How does a protein grip a surface that mixes acidic, basic and greasy side chains? That is the problem posed by this largely helical site on a HEAT repeat domain-containing protein from Planococcaceae. The binder is a 123-residue nanobody. All structures and outcomes here are computed, and it would take experiments to confirm them.

Target sequence: MDGQQLFFTTLRDWTPQDEATVLKMDYEARARVAKTIACAGLLIDLSLDQHTIVRESVAQNKNTPMRTLRRLAEEDLSSSVKQAAQRTLSSLI

Starting nanobody: EVQLVESGGGVVQPGRSLRLSCAASGFDIGEYRMHWVRQAPGKGLEWIGNIYYRGLALYNPSLKSLVTISRDDSTNTLYLQMNSLRAEDTAIYYCARGRIGGRDDDIGGFDYWGKGTLVTVSS

In silico complex, binder last:
């Protein structure tokens, strides 16, 4: 786990610079960040990522805001992302 | 239904500033990336920039010094501030919503567009 990945897994507050740093990572790193973080704002950003695996990782994260999970379940183009979001929503109800 | 309505266009003198508004309805602007795009007479679409959740804005490098994008989540409104306007900034200005999974600099990555607002810069 590189230092940037570890830093973002513990981050609780965001700056625009932190946001830009994560968005410049390769998609595998962005997916790893999406799986583990608690920061709602970054999870919203990553829920719109161009790579399906990143959005799926957001959909699997219980820290993702419920309205973001609902949007992924209803509007994502990928059936795997929609199903992951629905499963996570079901576990939180 | 999703709608985007631009306003604030008009005729302005060179060197002046102008703020355009884009009122969004049917969705939460904070849940999407929002973009500004323009089309000058006889030219193709030119991406101006976008804005992310935390207010990170990315800009077309050729326009970066002239524009600022902001948004107000409480009014569900996107803004484009343009400064030091020039005749070549004459264009129809559109706001657009980024598609989930869309690319930031690719117009195929936008799923809803406004009707546009005309800005004419002339002396």
């Amino acid at each position: 786990m590189d230092g940037q990945q570890l830093f973002f897994t513990t981050l609780r507050d965001w700056t625009p610079q932190d946001e830009a740093t994560v968005l410049k990572m390769d998609y595998e790193a962005r997916a790893r960040v999406a799986k583990t973080i608690a920061c709602a704002g970054l999870l919203i950003d990553l829920s719109l990522d161009q790579h399906t695996i990143v959005r799926e990782s957001v959909a699997q994260n219980k820290n993702t805001p419920m309205r973001t999970l609902r949007r992924l379940a209803e509007e994502d183009l990928s059936s795997s992302v929609k199903q992951a979001a629905q499963r996570t929503l079901s576990s939180l109800i | 239904e999703v709608q985007l309505v631009e306003s604030g266009g008009g005729v302005v003198q060179p060197g002046r500033s102008l703020r355009l508004s884009c009122a969004a309805s049917g969705f939460d602007i904070g849940e999407y990336r929002m973009h500004w795009v323009r089309q000058a007479p006889g030219k193709g679409l030119e991406w101006i920039g976008n804005i992310y959740y935390r207010g990170l804005a990315l800009y077309n490098p050729s326009l970066k010094s002239l524009v600022t994008i902001s948004r107000d989540d409480s009014t569900n409104t996107l803004y484009l501030q343009m400064n030091s306007l020039r005749a070549e900034d004459t264009a129809i200005y559109y706001c657009a919503r980024g598609r989930i999974g869309g690319r930031d600099d690719d117009i195929g990555g936008f799923d809803y567009w406004g009707k546009g607002t005309l800005v004419t810069v002339s002396s």

Numbering runs sequentially along each chain, without an antibody scheme. Mutations are always in the binder, and each mutant is built from and compared with the incumbent, the best design so far.

## Mutant 1

Problem: In CDR1, Tyr32 rests against target Arg71 and hydrogen-bonds to Glu75. What does Tyr32Ile do?

Solution: Predicted affinity falls, and no reliable pose emerges. Isoleucine probably lacks the reach to cover that arginine.

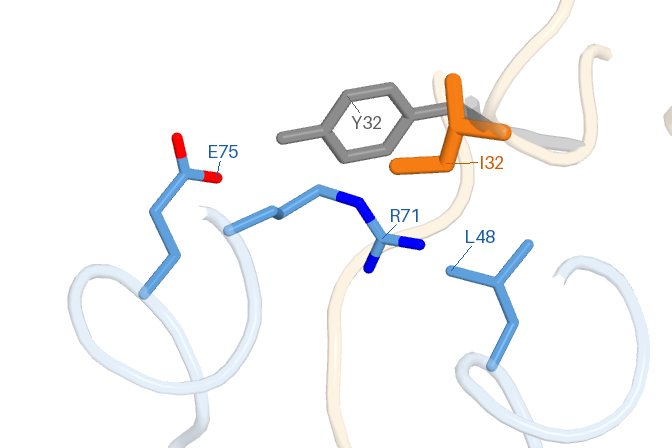
Tyr32Ile is overlaid on the earlier pose, with the old side chain gray, the new one orange, and target Leu48, Arg71 and Glu75 blue. Dashes in these pictures mark polar contacts in a single prediction; the text follows the consensus of the predictions, so the two can differ.

## Mutant 2

Problem: Arg54 forms a salt bridge with target Asp13 and contacts Trp14 and Glu19. Ile100 touches target Leu48, Arg55, Arg71 and Glu75, while Asp104 has no stable partner. How does Arg54Ser + Ile100Leu + Asp104Tyr fare?

Solution: It is predicted to bind worse. Its placement is uncertain, and no single mutation can be blamed.

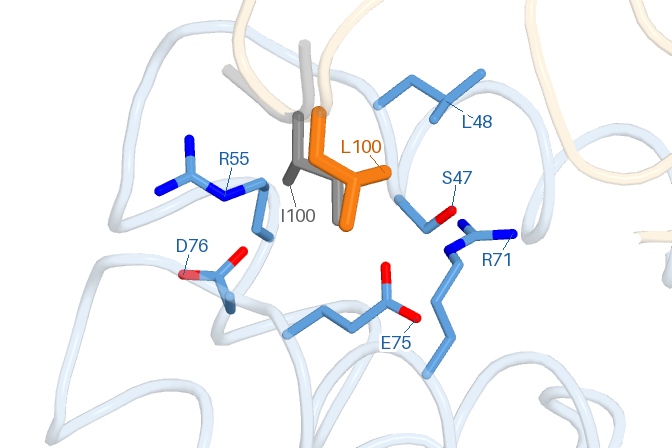
Ile100Leu is shown with target Ser47, Leu48, Arg55, Arg71, Glu75 and Asp76.

## Mutant 3

Problem: Tyr32 meets target Arg71 and Glu75, Arg99 grazes target Leu77, and Gly101 shares a backbone hydrogen bond with target Leu48. What about Tyr32Trp + Arg99Lys + Gly101Arg?

Solution: Computed binding goes down, with no dependable structure to explain why.

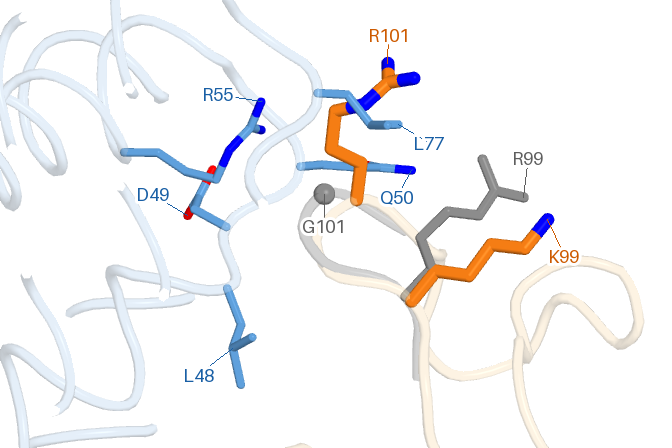
Gly101Arg and Arg99Lys appear beside target Leu48, Asp49, Gln50, Arg55 and Leu77.

## Mutant 4

Problem: Arg54 pairs with target Asp13, Ile100 lies against target Leu48 and its neighbors, and Arg103 brushes target Gln50. What follows from Arg54Ser + Ile100Leu + Arg103Pro?

Solution: Predicted affinity rises, making this the incumbent. Ser54 touches target Trp14 and Pro16 and hydrogen-bonds to Glu19, while binder Arg33 gains a salt bridge to target Asp45. Leu100 keeps target Arg71 and Glu75, but both it and Gly101 lose target Leu48. Pro103 makes little contact and may shape CDR3, though the contrast with mutant 2 could also reflect keeping Asp104.

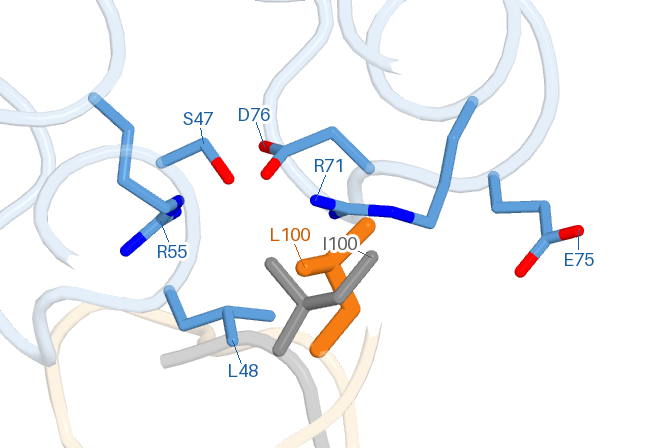
Ile100Leu sits among target Ser47, Leu48, Arg55, Arg71, Glu75 and Asp76.

## Mutant 5

Problem: Tyr53 covers target Gly41 and Ile44, Leu100 touches target Arg71 and Glu75, and Asp104 makes no lasting contact. Does Tyr53Phe + Leu100Ile + Asp104Pro help?

Solution: The combination is computed to be unfavorable. Phe53 keeps the old contacts, Ile100 reaches target Leu48, and Pro104 meets target Gln50. Binder Arg33 loses its salt bridge to target Asp45, which may contribute.

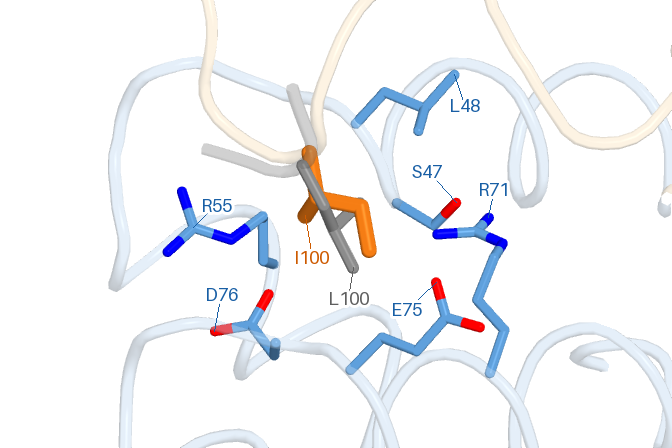
Leu100Ile is drawn with target Ser47, Leu48, Arg55, Arg71, Glu75 and Asp76.

## Mutant 6

Problem: Tyr32 still spans target Arg71 and Glu75. What happens with Tyr32Val?

Solution: Predicted affinity falls sharply, and the pose is unresolved. Valine branches near the backbone like isoleucine but is smaller, so it plausibly leaves a larger gap.

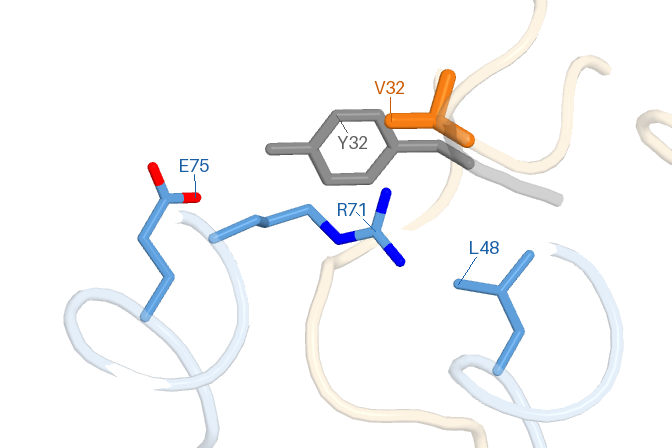
Tyr32Val appears with target Leu48, Arg71 and Glu75.

## Mutant 7

Problem: In CDR2, Leu56 nestles against target Pro16, Glu19 and Ala20. Does Leu56Ile matter?

Solution: This mutant is predicted to bind far worse and cannot be placed reliably. The two side chains are isomers, which suggests that shape matters here beyond greasiness.

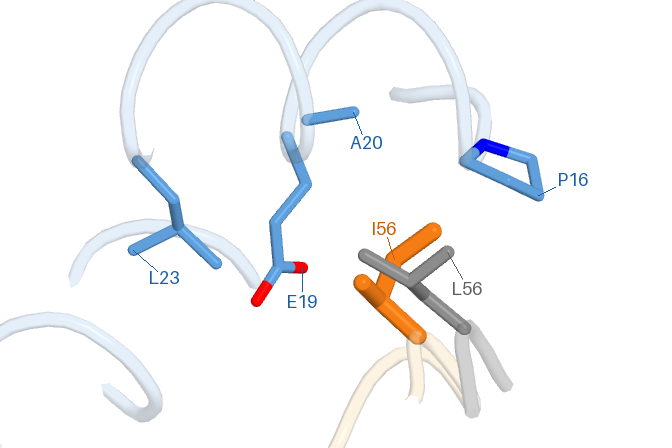
Leu56Ile is shown beside target Pro16, Glu19, Ala20 and Leu23.

## Mutant 8

Problem: Leu100 leans on target Arg71 and Glu75. What does Leu100Ile do alone?

Solution: Computed binding goes up, and the starting isoleucine is carried forward. It regains target Leu48, and Gly101 recovers its backbone hydrogen bond there, so earlier branching seems to suit this spot. Mutant 5's setback therefore points to Tyr53Phe, Asp104Pro or the combination.

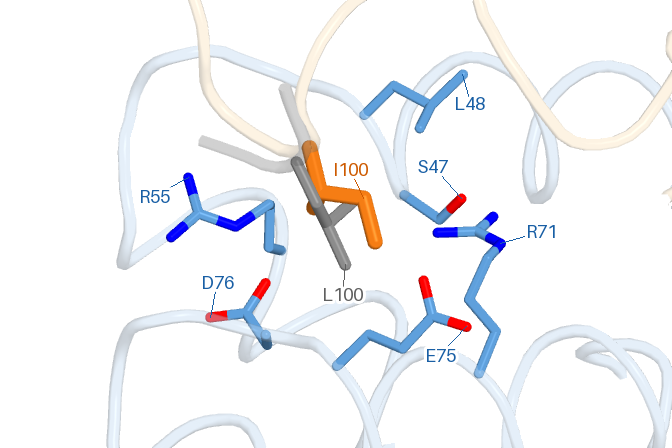
Leu100Ile lies among target Ser47, Leu48, Arg55, Arg71, Glu75 and Asp76.

## Mutant 9

Problem: Leu56 contacts target Pro16, Glu19 and Ala20, Arg97 has no regular partner, and Gly101 bonds to target Leu48. How does Leu56Phe + Arg97Lys + Gly101Thr fare?

Solution: It is expected to reduce affinity greatly, and yields no trustworthy pose. Crowding at 56 or lost glycine flexibility could be responsible, but neither is isolated.

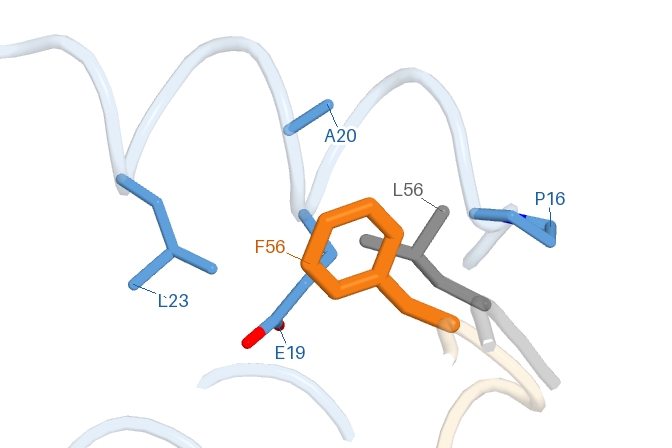
Leu56Phe is drawn with target Pro16, Glu19, Ala20 and Leu23.

## Mutant 10

Problem: Gly30 in CDR1 only skims target Ile44. What comes of Gly30Phe?

Solution: The mutation is computed to be favorable and joins the incumbent. Phe30 lies against target Ile44 and Arg67, probably burying surface that glycine leaves open. That apparently outweighs a lost backbone hydrogen bond between binder Ser54 and target Asp45.

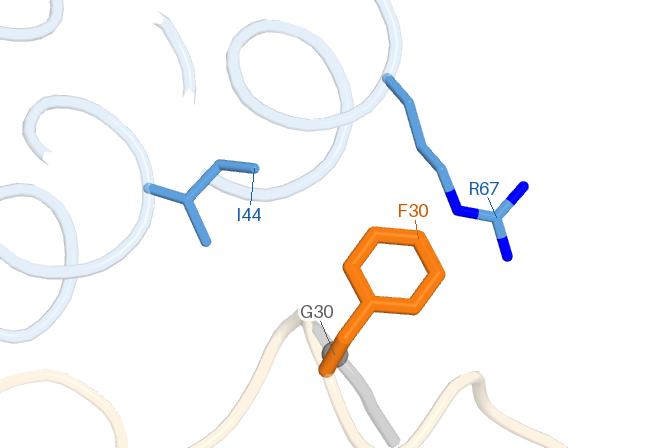
Gly30Phe appears beside target Ile44 and Arg67.

## Mutant 11

Problem: Tyr32 engages both basic Arg71 and acidic Glu75 on the target. What does Tyr32Arg change?

Solution: Predicted affinity is about the same, so the incumbent stays. Arg32 puts positive charge near target Arg71, and binder Glu31 loses its hydrogen bond to target Thr68 and salt bridge to Arg71. These contacts do not explain the tolerance; perhaps a long, flat-ended side chain partly mimics tyrosine.

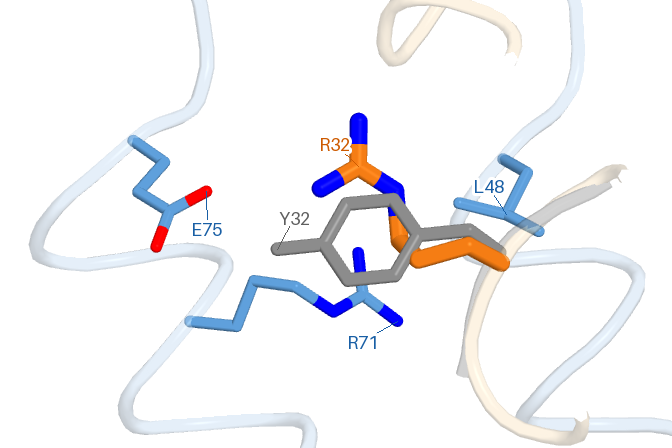
Tyr32Arg is shown with target Leu48, Arg71 and Glu75.

## Mutant 12

Problem: Tyr32 contacts target Arg71 and Glu75, Ser54 now rests on target Trp14, Thr15 and Pro16, and Arg99 grazes target Leu77. What about Tyr32Asn + Ser54Met + Arg99Leu?

Solution: Computed binding drops steeply. Asn32 merely brushes target Leu48, Met54 shifts to target Glu19, Cys39 and Gly41, and Leu99 finds no stable contact. Losing the tyrosine ring is one plausible cause among several.

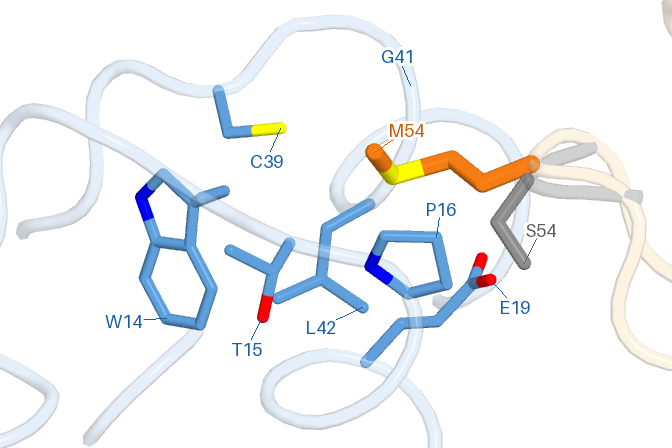
Ser54Met appears with target Trp14, Thr15, Pro16, Glu19, Cys39, Gly41 and Leu42.

## Mutant 13

Problem: Ser54 sits along target Trp14, Thr15 and Pro16. How does Ser54Val fare?

Solution: It is computed to be strongly unfavorable. Val54 trades those neighbors for target Glu19 and Gly41, plus a backbone hydrogen bond to Asp45. It may bury too little to repay the exchange.

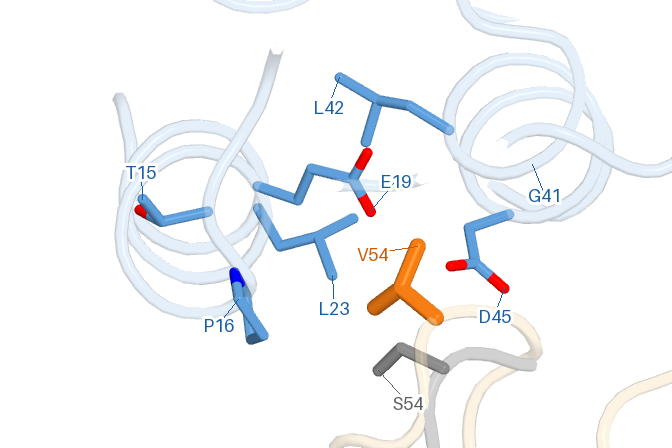
Ser54Val is drawn with target Thr15, Pro16, Glu19, Leu23, Gly41, Leu42 and Asp45.

## Mutant 14

Problem: Ser54 still borders target Trp14, Thr15 and Pro16. How does Ser54Phe fare?

Solution: It is expected to enhance affinity and becomes the incumbent. Phe54 keeps target Trp14, adds Glu19, Cys39, Gly41 and Leu42, and makes a backbone hydrogen bond to Glu19. The ring seems to bridge a patch that valine and methionine only partly cover.

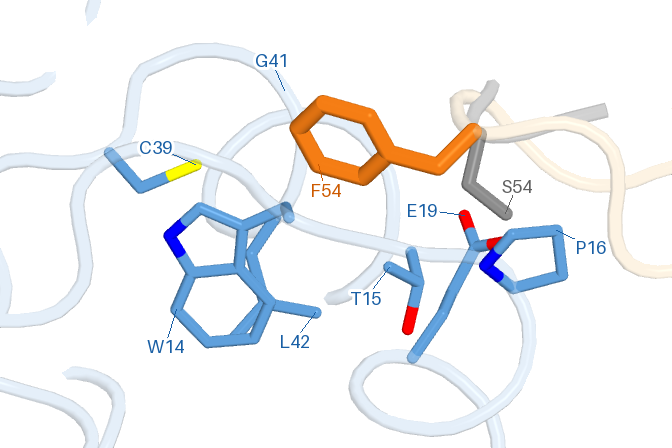
Ser54Phe appears with target Trp14, Thr15, Pro16, Glu19, Cys39, Gly41 and Leu42.

## Mutant 15

Problem: Gly55 lightly touches target Pro16 and Glu19. What does Gly55Glu do?

Solution: Computed binding is essentially unchanged, and glycine stays. Glu55 hardly engages those residues either, which may be why its charge is tolerated.

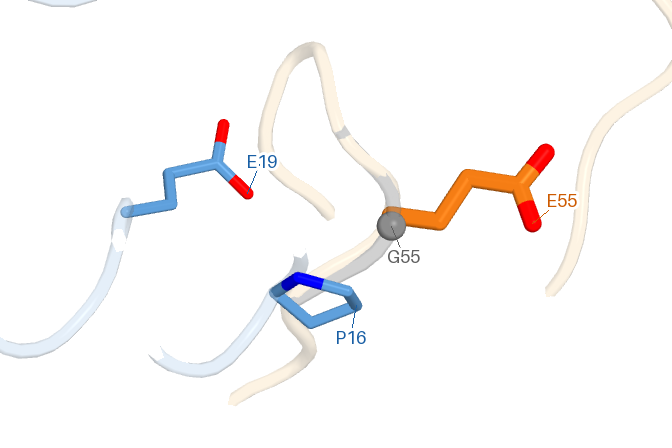
Gly55Glu is shown beside target Pro16 and Glu19.

## Mutant 16

Problem: Tyr53 covers target Gly41 and Ile44, with backbone hydrogen bonds to Glu19 and Asp45. What follows from Tyr53Arg?

Solution: Predicted affinity falls a long way. Arg53 loses target Ile44 and Glu19, and binder Arg33 loses its salt bridge to target Asp45. A flexible, charged chain is probably a poor cover for this nonpolar helix face.

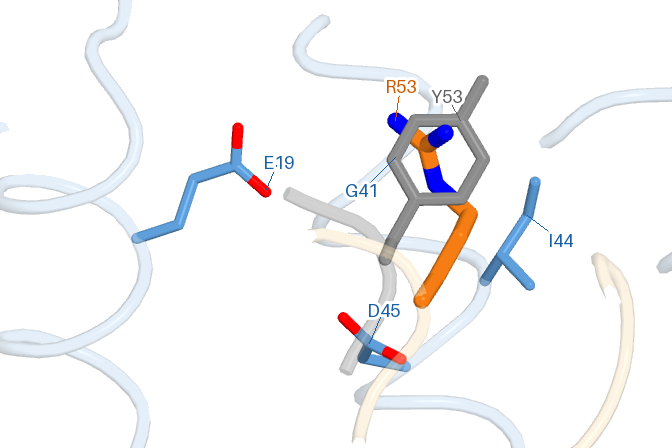
Tyr53Arg is drawn with target Glu19, Gly41, Ile44 and Asp45.

## What this target wants

The best design is mutant 14, which carries Gly30Phe + Arg54Phe + Arg103Pro relative to the start. It is predicted to bind far better than the starting nanobody, with a confidently modelled interface.

Final sequence: EVQLVESGGGVVQPGRSLRLSCAASGFDIFEYRMHWVRQAPGKGLEWIGNIYYFGLALYNPSLKSLVTISRDDSTNTLYLQMNSLRAEDTAIYYCARGRIGGPDDDIGGFDYWGKGTLVTVSS

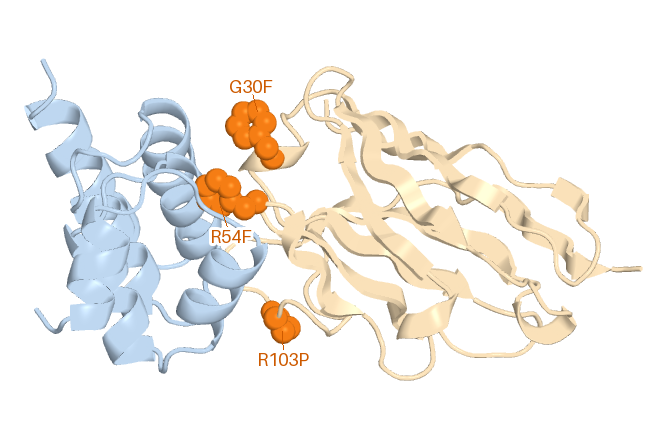
The final complex shows the target pale blue and the binder pale orange, with side chains that differ from the start as orange spheres.

The predictions favor aromatic rings at binder positions 30, 53 and 54, covering the target from Ile44 and Gly41 across to Trp14. Polar contacts accompany them: binder Asp28, Glu31 and Arg33 pair with target Arg67, Arg71 and Asp45 respectively, although none of these is varied here. Binder Tyr32 spans target Arg71 and Glu75, and only arginine matches it among the replacements tried.

Aliphatic preferences depend on location: leucine at 56 against target Pro16 and Ala20, but isoleucine at 100 against target Leu48, beside the backbone bond from binder Gly101. The predictions argue against valine or isoleucine at 32, arginine at 53, valine at 54 and isoleucine at 56. Replacing Gly101 also looks risky, though that evidence comes only from combined mutations.